User: The target is acidic phospholipase A2 5 from Naja sagittifera.

Target sequence: NTYQFRNMIQCTVPSRSWWDFADYGCYCGCGSGTPVDDLDRCCQVHCNCYRQAGEISGCRPKFKTYTYECSGGTLTCKGDNNACAASSCDCDRLAAICFAGAPYNDNNYNIDLKARCN

Starting antibody Fv: VH: QVQLQQSGPRLVRPSQTLSLTCAISGDSVSKARKIWSWIRQSPSRGLEWLGRTYKLSSWEDDYAVSVKSRITVNPDTSRNQFTLQLNSVTPEDTALYYCARTEHTPGRRSLIFDYWGQGTLVTVSS VL: QSALTQPASVSGSPGQSITISCTGTSSDVRSINYVSWYQQHPDKAPKVLLYEGSKRPSGVSSRFSGSKSGNTASLTISGLQAEDQADYHCSSEVFEVSTVFGGGTKLTVL

Here is the predicted structure of the unmutated complex.
């Protein structure tokens, strides 16, 4: 779920608050247009991952509680997740790892979505 | 200057809903990077964060686990305010209630409650 | 119990330095990394003194300083003055729980 995703971000990107990723580019907050940078591309992939997981009957990835572990900087989805939970967890895990490897540009936080995300 | 002005009843009967309003001047409730919280204070529990509302692509809410089943925090963009509703109150909900603002900027590692309302002492009793 | 533990009270004499502790739980040692500190005089709303452990907002005296050791954050008040008599609160963002305050510390200036 969203709270678990916040914890994953804090695990892989301990140098930043999860708030830094809540309103970034065109896709960190899921939207449209051309991603503005590599971090925004991470968010685009995450948004698409949620859409695909949502095709599972009754699956709401944003709200699905799953089981995971973050230990020694290693982020793992556990094996006792059902199909919806496993997909949701993997979407969040891959995004959190992607965020850790992407440069952060302060100018891409809280951009004008209507002007720049067509 | 940013000001938060609280209003609402000071006495609420057990089992009823506590409702408070926080009116905002010098800022906008829907403005990006602004986070609007309710916090209460009692001798037994000290300061206790209850919940918040904020605008990303859509309106989002976060609630403290202790009150999650009973609380709603709603923005009202037309009146530039936000409200607290706490259902099914008991005398343990007697407290001084504050609204407060946080502004987030990239790179900041802690939330700061930089503007507070004046406080509203709410007593829950028959 | 709060996830952040503060002493209930501390006291000091004018001119002395005093320290107020804020200890996180062992369940998440990161809970103490970037605390904020608030001062609250009677019948007034809290006012921020420090954020991100040790940063001071504009207008806050350099007599207020912050530090961290292990799982404990500390607020130090040097050159204690009568107007420092107040309640002091620490706060932190905790994973899966948005904001937590410590229980508060009453400072008495003798």
């Amino acid at each position: 779920n969203t709270y678990q995703f916040r914890n994953m971000i804090q695990c892989t990107v301990p140098s930043r608050s999860w708030w830094d990723f809540a309103d970034y580019g065109c896709y960190c907050g899921c939207g449209s247009g051309t991603p503005v940078d590599d971090l925004d591309r991470c968010c685009q992939v995450h948004c698409n991952c949620y859409r695909q997981a949502g095709e599972i009957s009754g699956c709401r990835p944003k709200f699905k509680t799953y089981t995971y572990e973050c230990s020694g900087g290693t982020l793992t989805c556990k094996g006792d997740n059902n199909a919806c939970a496993a997909s949701s967890c993997d979407c969040d895990r891959l995004a959190a790892i992607c965020f850790a490897g992407a440069p952060y540009n302060d100018n891409n936080y809280n951009i004008d979505l209507k002007a720049r995300c067509n | 200057q940013v000001q938060l002005q609280q209003s609402g009843p000071r006495l609420v009967r057990p089992s009823q809903t506590l409702s408070l309003t926080c009116a905002i001047s010098g800022d906008s409730v829907s403005k990006a990077r602004k986070i609007w919280s309710w916090i209460r204070q009692s001798p037994s529990r000290g300061l206790e964060w209850l919940g918040r509302t904020y605008k990303l692509s859509s309106w989002e809410d976060d609630y403290a686990v202790s009150v999650k089943s009973r609380i709603t925090v709603n923005p009202d963009t037309s009146r530039n305010q936000f409200t607290l509703q706490l259902n099914s109150v008991t005398p343990e909900d007697t407290a001084l209630y504050y609204c407060a603002r946080t502004e987030h900027t990239p790179g900041r590692r802690s939330l700061i409650f930089d503007y507070w309302g004046q406080g509203t002492l709410v007593t829950v009793s028959s | 119990q709060s996830a952040l533990t503060q002493p209930a009270s501390v006291s000091g004499s004018p001119g002395q330095s005093i320290t107020i502790s804020c200890t996180g739980t062992s369940s998440d040692v990161r809970s103490i990394n970037y605390v904020s500190w608030y001062q609250q005089h009677p019948d007034k709303a809290p006012k921020v003194l420090l954020y991100e452990g040790s940063k001071r907002p504009s207008g806050v005296s350099s007599r207020f300083s912050g530090s961290k050791s292990g799982n404990t954050a500390s607020l130090t008040i040097s050159g204690l003055q009568a107007e420092d008599q107040a309640d002091y609160h620490c706060s932190s963002e905790v994973f899966e729980v948005s904001t937590v305050f410590g229980g508060g510390t009453k400072l008495t200036v003798l």

Model: Every structure and outcome here is predicted, not measured.

User: Numbering each chain sequentially, with H: for heavy, L: for light and no prefix for the target, how does H:Y54I + H:L56W + H:D61Y + H:R109W do?

Model: It scores far below the parent sequence. H:Y54 hydrogen-bonds to R6 and rests on W19, whereas isoleucine only grazes W19. H:W109 lies along P14 to S17 but gives up arginine's bonds to that loop's backbone. H:W56 spreads onto W18 and W19, and the H:Y61 backbone bonds to Y3, while H:S57 loses G29. Added bulk may not repay the lost hydrogen bonds, though no mutation is isolated.

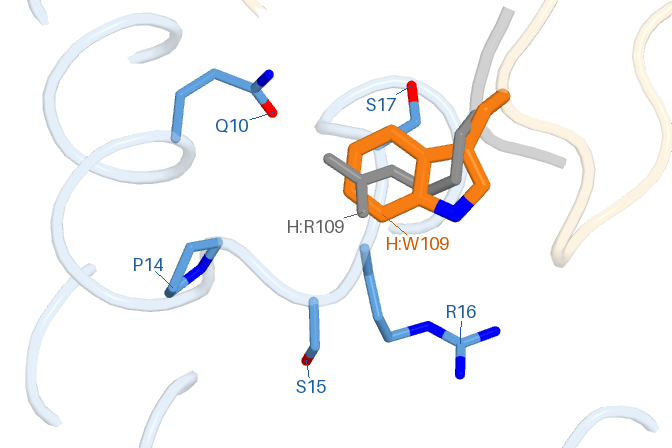
H:R109W beside P14, S15, R16 and S17, with the old side chain gray, the new one orange and target residues blue. Here and below, any dashes link polar atoms that lie close in one sampled model; a bond that most other predictions lack is treated as absent in the text.

User: What about H:Y54F + H:R109K?

Model: This mutant scores about level with the parent sequence, which stays. Phenylalanine keeps the ring against W19 but has no hydroxyl for R6, and H:K109 merely brushes S15. The hydrogen bonds of both original side chains therefore seem dispensable.

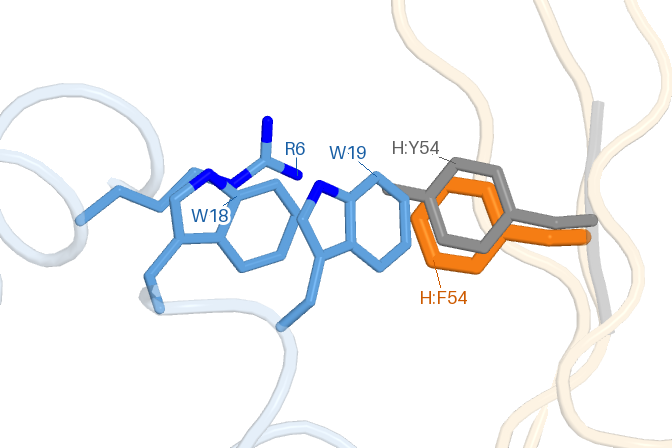
H:Y54F beside R6, W18 and W19.

User: And H:R33L + H:H104R + L:F95N + L:T99D?

Model: It scores below the parent sequence. In CDR-H3, H:H104 touches W19 and Y109 and hydrogen-bonds to D20; arginine keeps only W19 and bonds to S17 instead. H:L111 also loses W19. H:L33 preserves the contacts with Y109 and N110, L:N95 scarcely reaches N7, and L:D99 has no steady partner. Disturbed packing around W19 is a plausible cause.

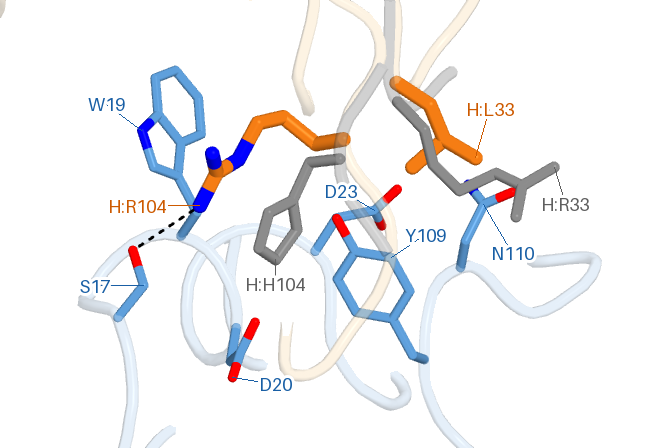
H:H104R and H:R33L among S17, W19, D20, Y109 and N110.

User: How does H:A32Q + H:R109N compare?

Model: It scores about the same and is not kept. The longer H:Q32 in CDR-H1 reaches D23, while H:N109 still lies against R16 and bonds to the loop backbone, now at S15 and S17. A positive charge appears unnecessary there.

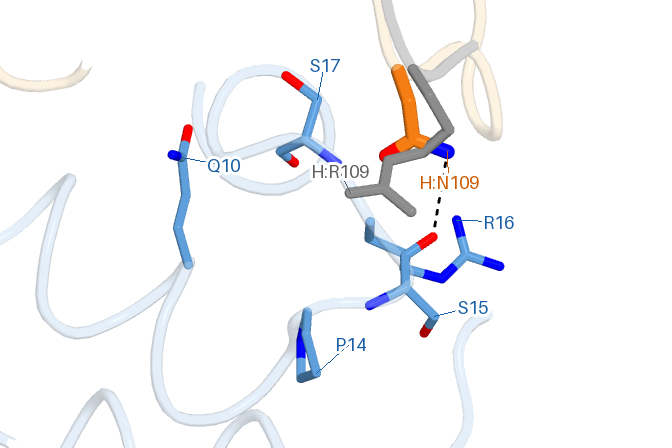
H:R109N next to S15, R16 and S17.

User: What happens with H:P106W + L:F95N?

Model: The pair scores far below the parent sequence. H:P106 nestles against Y104 and Y109, but tryptophan finds no stable contact, and neighbouring H:G107 loses its backbone bond to D20. L:N95 again hardly meets N7. Compact, rigid proline may shape CDR-H3 for this surface, although it does not change alone here.

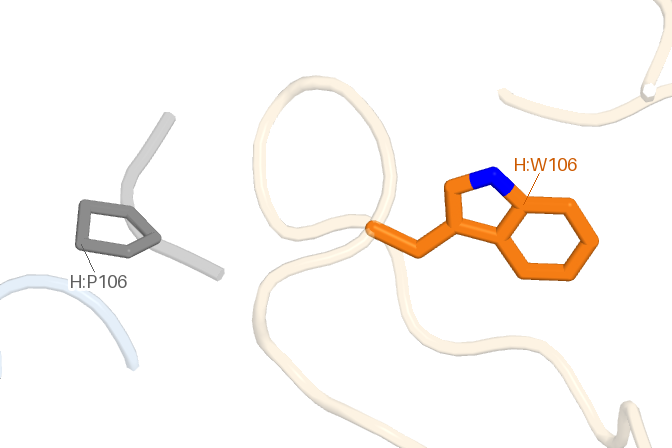
H:P106W, with the old binder laid onto the new pose.

User: And H:R33L + H:H104R by themselves?

Model: They score below the parent sequence, so they need no light-chain mutations to do harm. H:L33 keeps Y109 and N110. H:R104 now forms a salt bridge with D20, yet it leaves Y109, H:P106 leaves Y104 and H:L111 leaves W19. Histidine's small ring probably fits among these aromatics better than a long arginine.

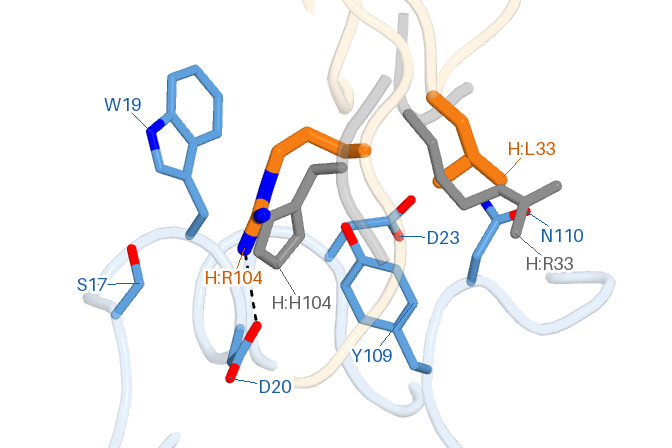
H:H104R and H:R33L near W19, D20, Y109 and N110.

User: What does H:S57K + L:F95N do?

Model: It scores above the parent sequence and replaces it. In CDR-H2, serine bonds only to the G29 backbone. Lysine forms a salt bridge with D23, bonds to the G25 and C28 backbone, and lies against C26, G29 and L113. An amine on a long chain suits a site offering an acid and backbone carbonyls, which likely explains the gain. L:N95 lets go of N7 while L:E96 picks up R6, so the light chain may contribute too.

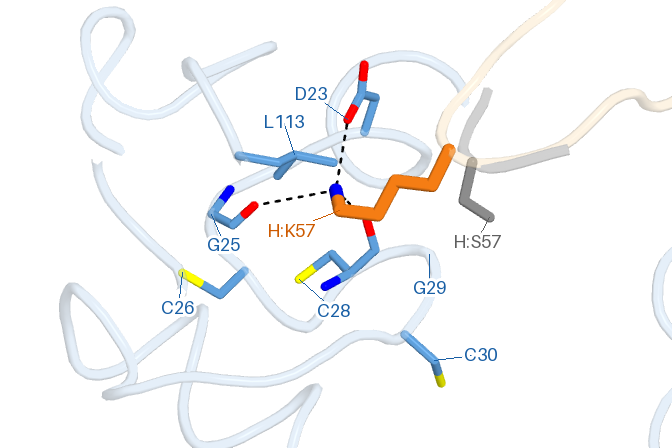
H:S57K among D23, G25, C28, G29 and L113.

User: From there, how about H:R109L + L:E96G?

Model: This mutant scores above the parent sequence, and both mutations carry forward. In CDR-L3, glycine gives up glutamate's packing, but its backbone bonds to N7 and W18 as well as R6, and the L:N95 backbone gains N7. Removing the side chain may let the loop settle closer. H:L109 keeps only the R16 contact, and the two effects cannot be separated.

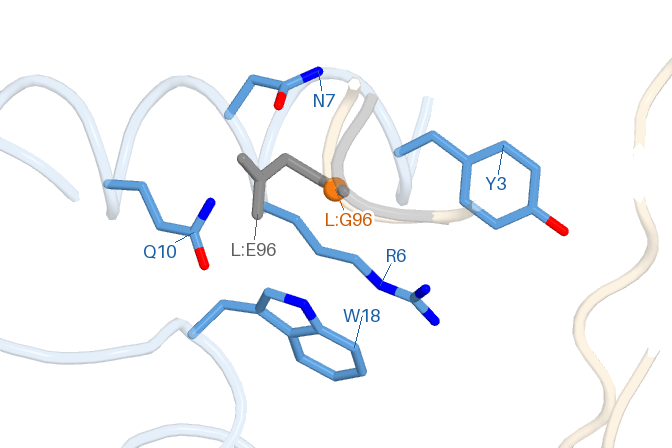
L:E96G facing R6, N7, Q10 and W18.

User: What about H:K57Y + H:H104V + H:P106K + L:N95K?

Model: It scores far below the parent sequence. H:Y57 still touches the G25 to C30 loop but cannot form the D23 salt bridge, and H:V104 keeps W19 without bonding to D20. H:K106 trades Y104 for a salt bridge with D106, while L:K95 retains the backbone bond to N7. H:R52 also loses W19. Several anchors weaken together, so the blame cannot be assigned to one.

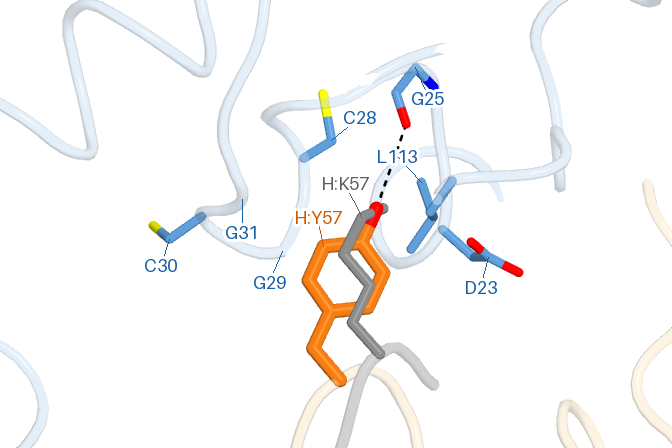
H:K57Y beside D23, G25, C28, C30 and L113.

User: And H:L109Q + L:G96A?

Model: The mutant scores roughly even with the parent sequence, which remains. Glutamine keeps R16 and adds a bond to the S15 backbone. Alanine leans on R6 and keeps the backbone bonds to R6 and W18, but not N7. These small trades may cancel.

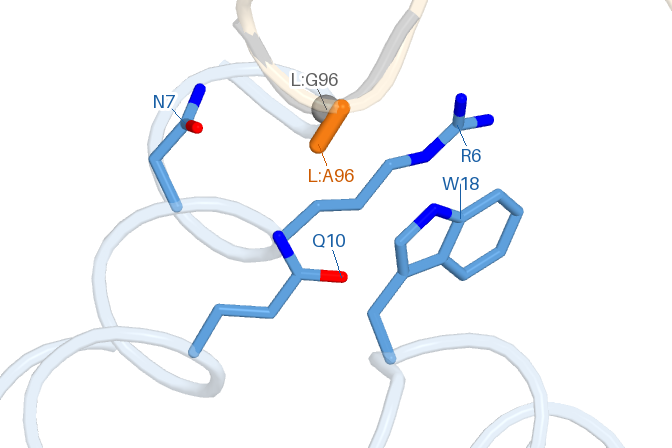
L:G96A near R6, N7 and W18.

User: How does H:L56A + H:L109Q + L:S54T + L:G96A fare?

Model: It scores slightly above the parent sequence and takes its place. H:A56 largely withdraws from A22 and D23, where leucine rested, and L:S54T in CDR-L2 has no steady target contact before or after. H:Q109 bonds to the S15 and S17 backbone, and L:A96 behaves as before. Since those two were neutral together, the small edge may come from H:L56A or L:S54T. Perhaps a smaller neighbour helps H:K57, which adds a bond to the Y24 backbone.

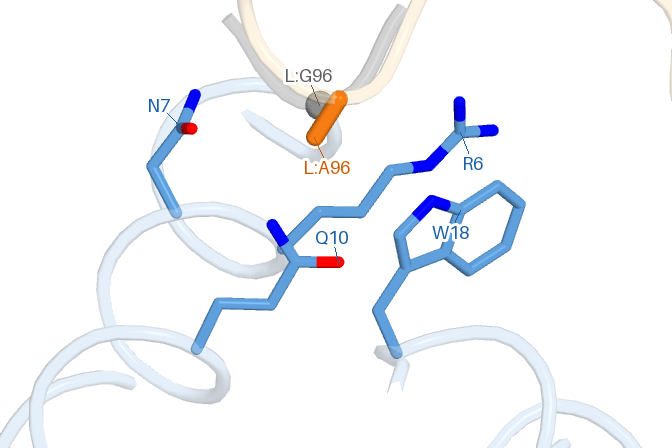
L:G96A with R6, N7, Q10 and W18.

User: What is the effect of H:E60Y + H:R108S?

Model: It scores below the parent sequence. H:E60 in CDR-H2 forms a salt bridge with K62, whereas neutral tyrosine only skims K62 and G29. H:R108 has little target contact to lose, making the broken charge pair the likelier cause.

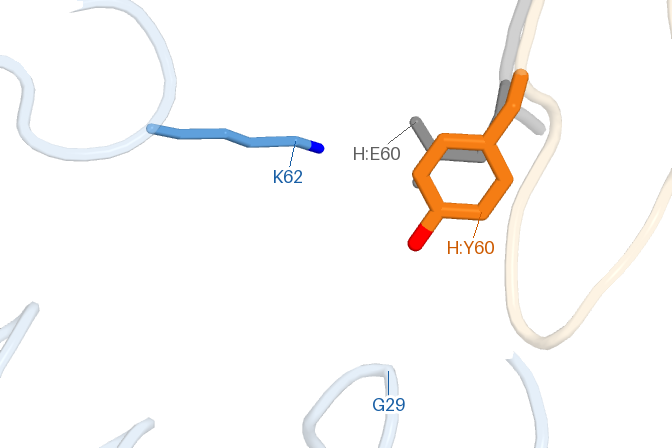
H:E60Y beside G29 and K62.

User: And H:R52E + H:K57D?

Model: This pair scores far below the parent sequence. No reliable pose emerges, so the new contacts are unknown. H:R52 lies on W19 close to the like-charged R6, so an acid might seem attractive there. However, H:D57 would put a short, negative side chain by D23 and the carbonyls that lysine engages. That repulsion is plausible, but H:R52E could also be harmful.

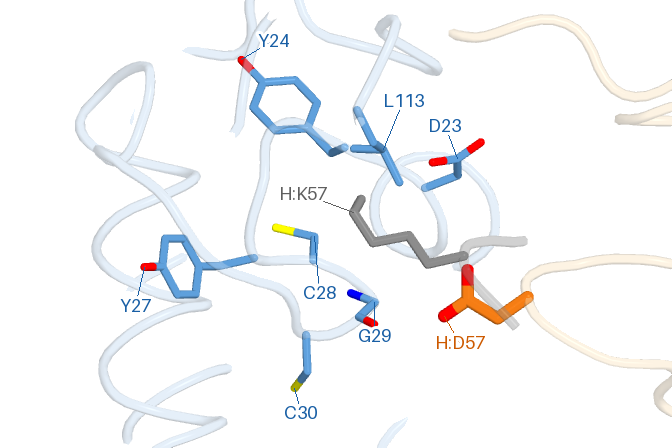
H:K57D with D23, Y24, C28, G29 and L113.

User: How about H:R33L + H:R108Q + L:R30G + L:V97Y?

Model: It scores on a par with the parent sequence and is not adopted. H:L33 keeps Y109 and adds W19 and D23, H:Q108 stays peripheral, and L:Y97 touches Y3 as valine does. L:G30 drops arginine's contacts with Q10 and P14. These positions look tolerant, which points to H:H104R as the trouble in its earlier pairing with H:R33L.

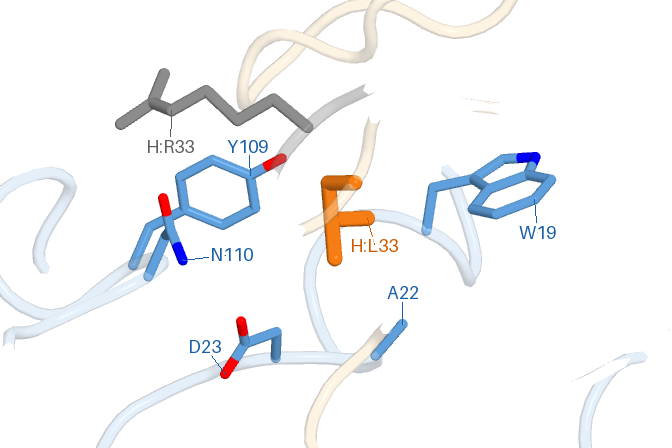
H:R33L among W19, D23, Y109 and N110.

User: What does H:I35L + H:L111D give?

Model: The mutant scores below the parent sequence. Both original side chains press against W19. H:L35 still does, but H:D111 hardly reaches it, and H:H104 loses Y109. Replacing a hydrophobic partner of the indole ring with a charged group is the probable cost.

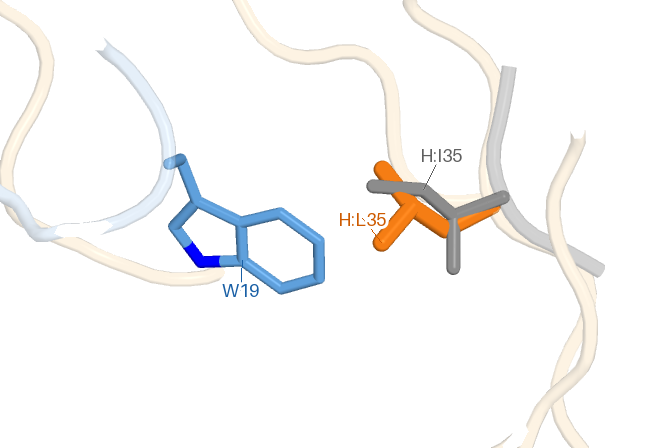
H:I35L next to W19.

User: And H:K57S + H:Q109K + L:N95F + L:A96E?

Model: It scores far below the parent sequence. H:S57 bonds to the G29 and C30 backbone but loses the D23 salt bridge and most of lysine's network. L:E96 loses alanine's backbone bonds to R6 and W18, L:F95 swaps its N7 bond for packing, and H:K109 holds only S15. Since that last position tolerates several residues, the three returns to starting residues probably account for the drop.

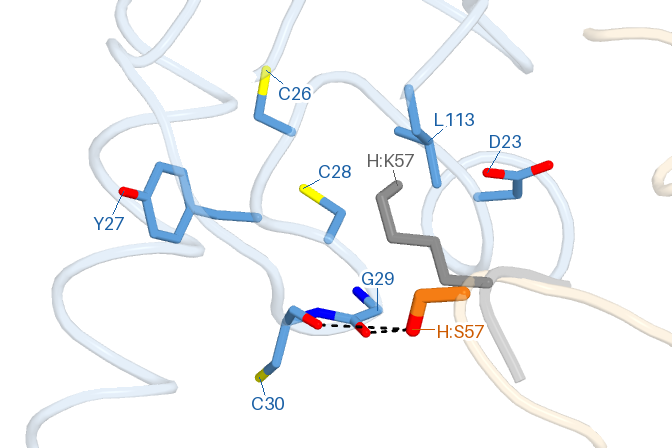
H:K57S near D23, C28, G29, C30 and L113.

User: Which design ranks highest overall?

Model: The one carrying H:L56A + H:S57K + H:R109Q + L:S54T + L:F95N + L:E96A. It scores far above the start, with a confidently predicted interface.

Final sequence: VH: QVQLQQSGPRLVRPSQTLSLTCAISGDSVSKARKIWSWIRQSPSRGLEWLGRTYKAKSWEDDYAVSVKSRITVNPDTSRNQFTLQLNSVTPEDTALYYCARTEHTPGRQSLIFDYWGQGTLVTVSS VL: QSALTQPASVSGSPGQSITISCTGTSSDVRSINYVSWYQQHPDKAPKVLLYEGTKRPSGVSSRFSGSKSGNTASLTISGLQAEDQADYHCSSEVNAVSTVFGGGTKLTVL

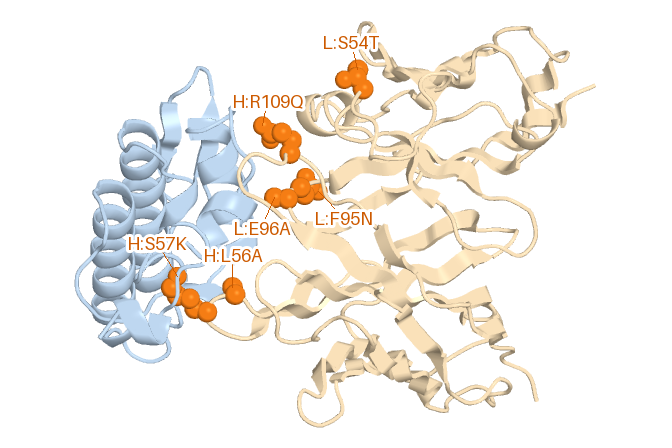
The whole final complex, with the target pale blue, the binder pale orange and side chains that differ from the start as orange spheres.

User: What does this target want from a binder?

Model: The predictions favor a long, positive side chain, H:K57, reaching D23 and the backbone from Y24 to C28. They favor surrounding W19 with H:I35, H:R52, H:L111 and an aromatic ring such as H:Y54. In CDR-H3, compact H:H104, H:P106 and H:G107 serve D20, Y104 and Y109, while the acids H:E60 and H:D62 pair with K62 and R6. In CDR-L3, a small residue, L:A96 or L:G96, lets the backbone meet R6 and W18. H:R33 and H:Q109 appear to leave room for variation.

The modelled results, all from combined mutations, argue against replacing H:K57 with a neutral or acidic residue, enlarging H:H104 or H:P106, putting an acid in place of H:L111, or removing the charge of H:E60.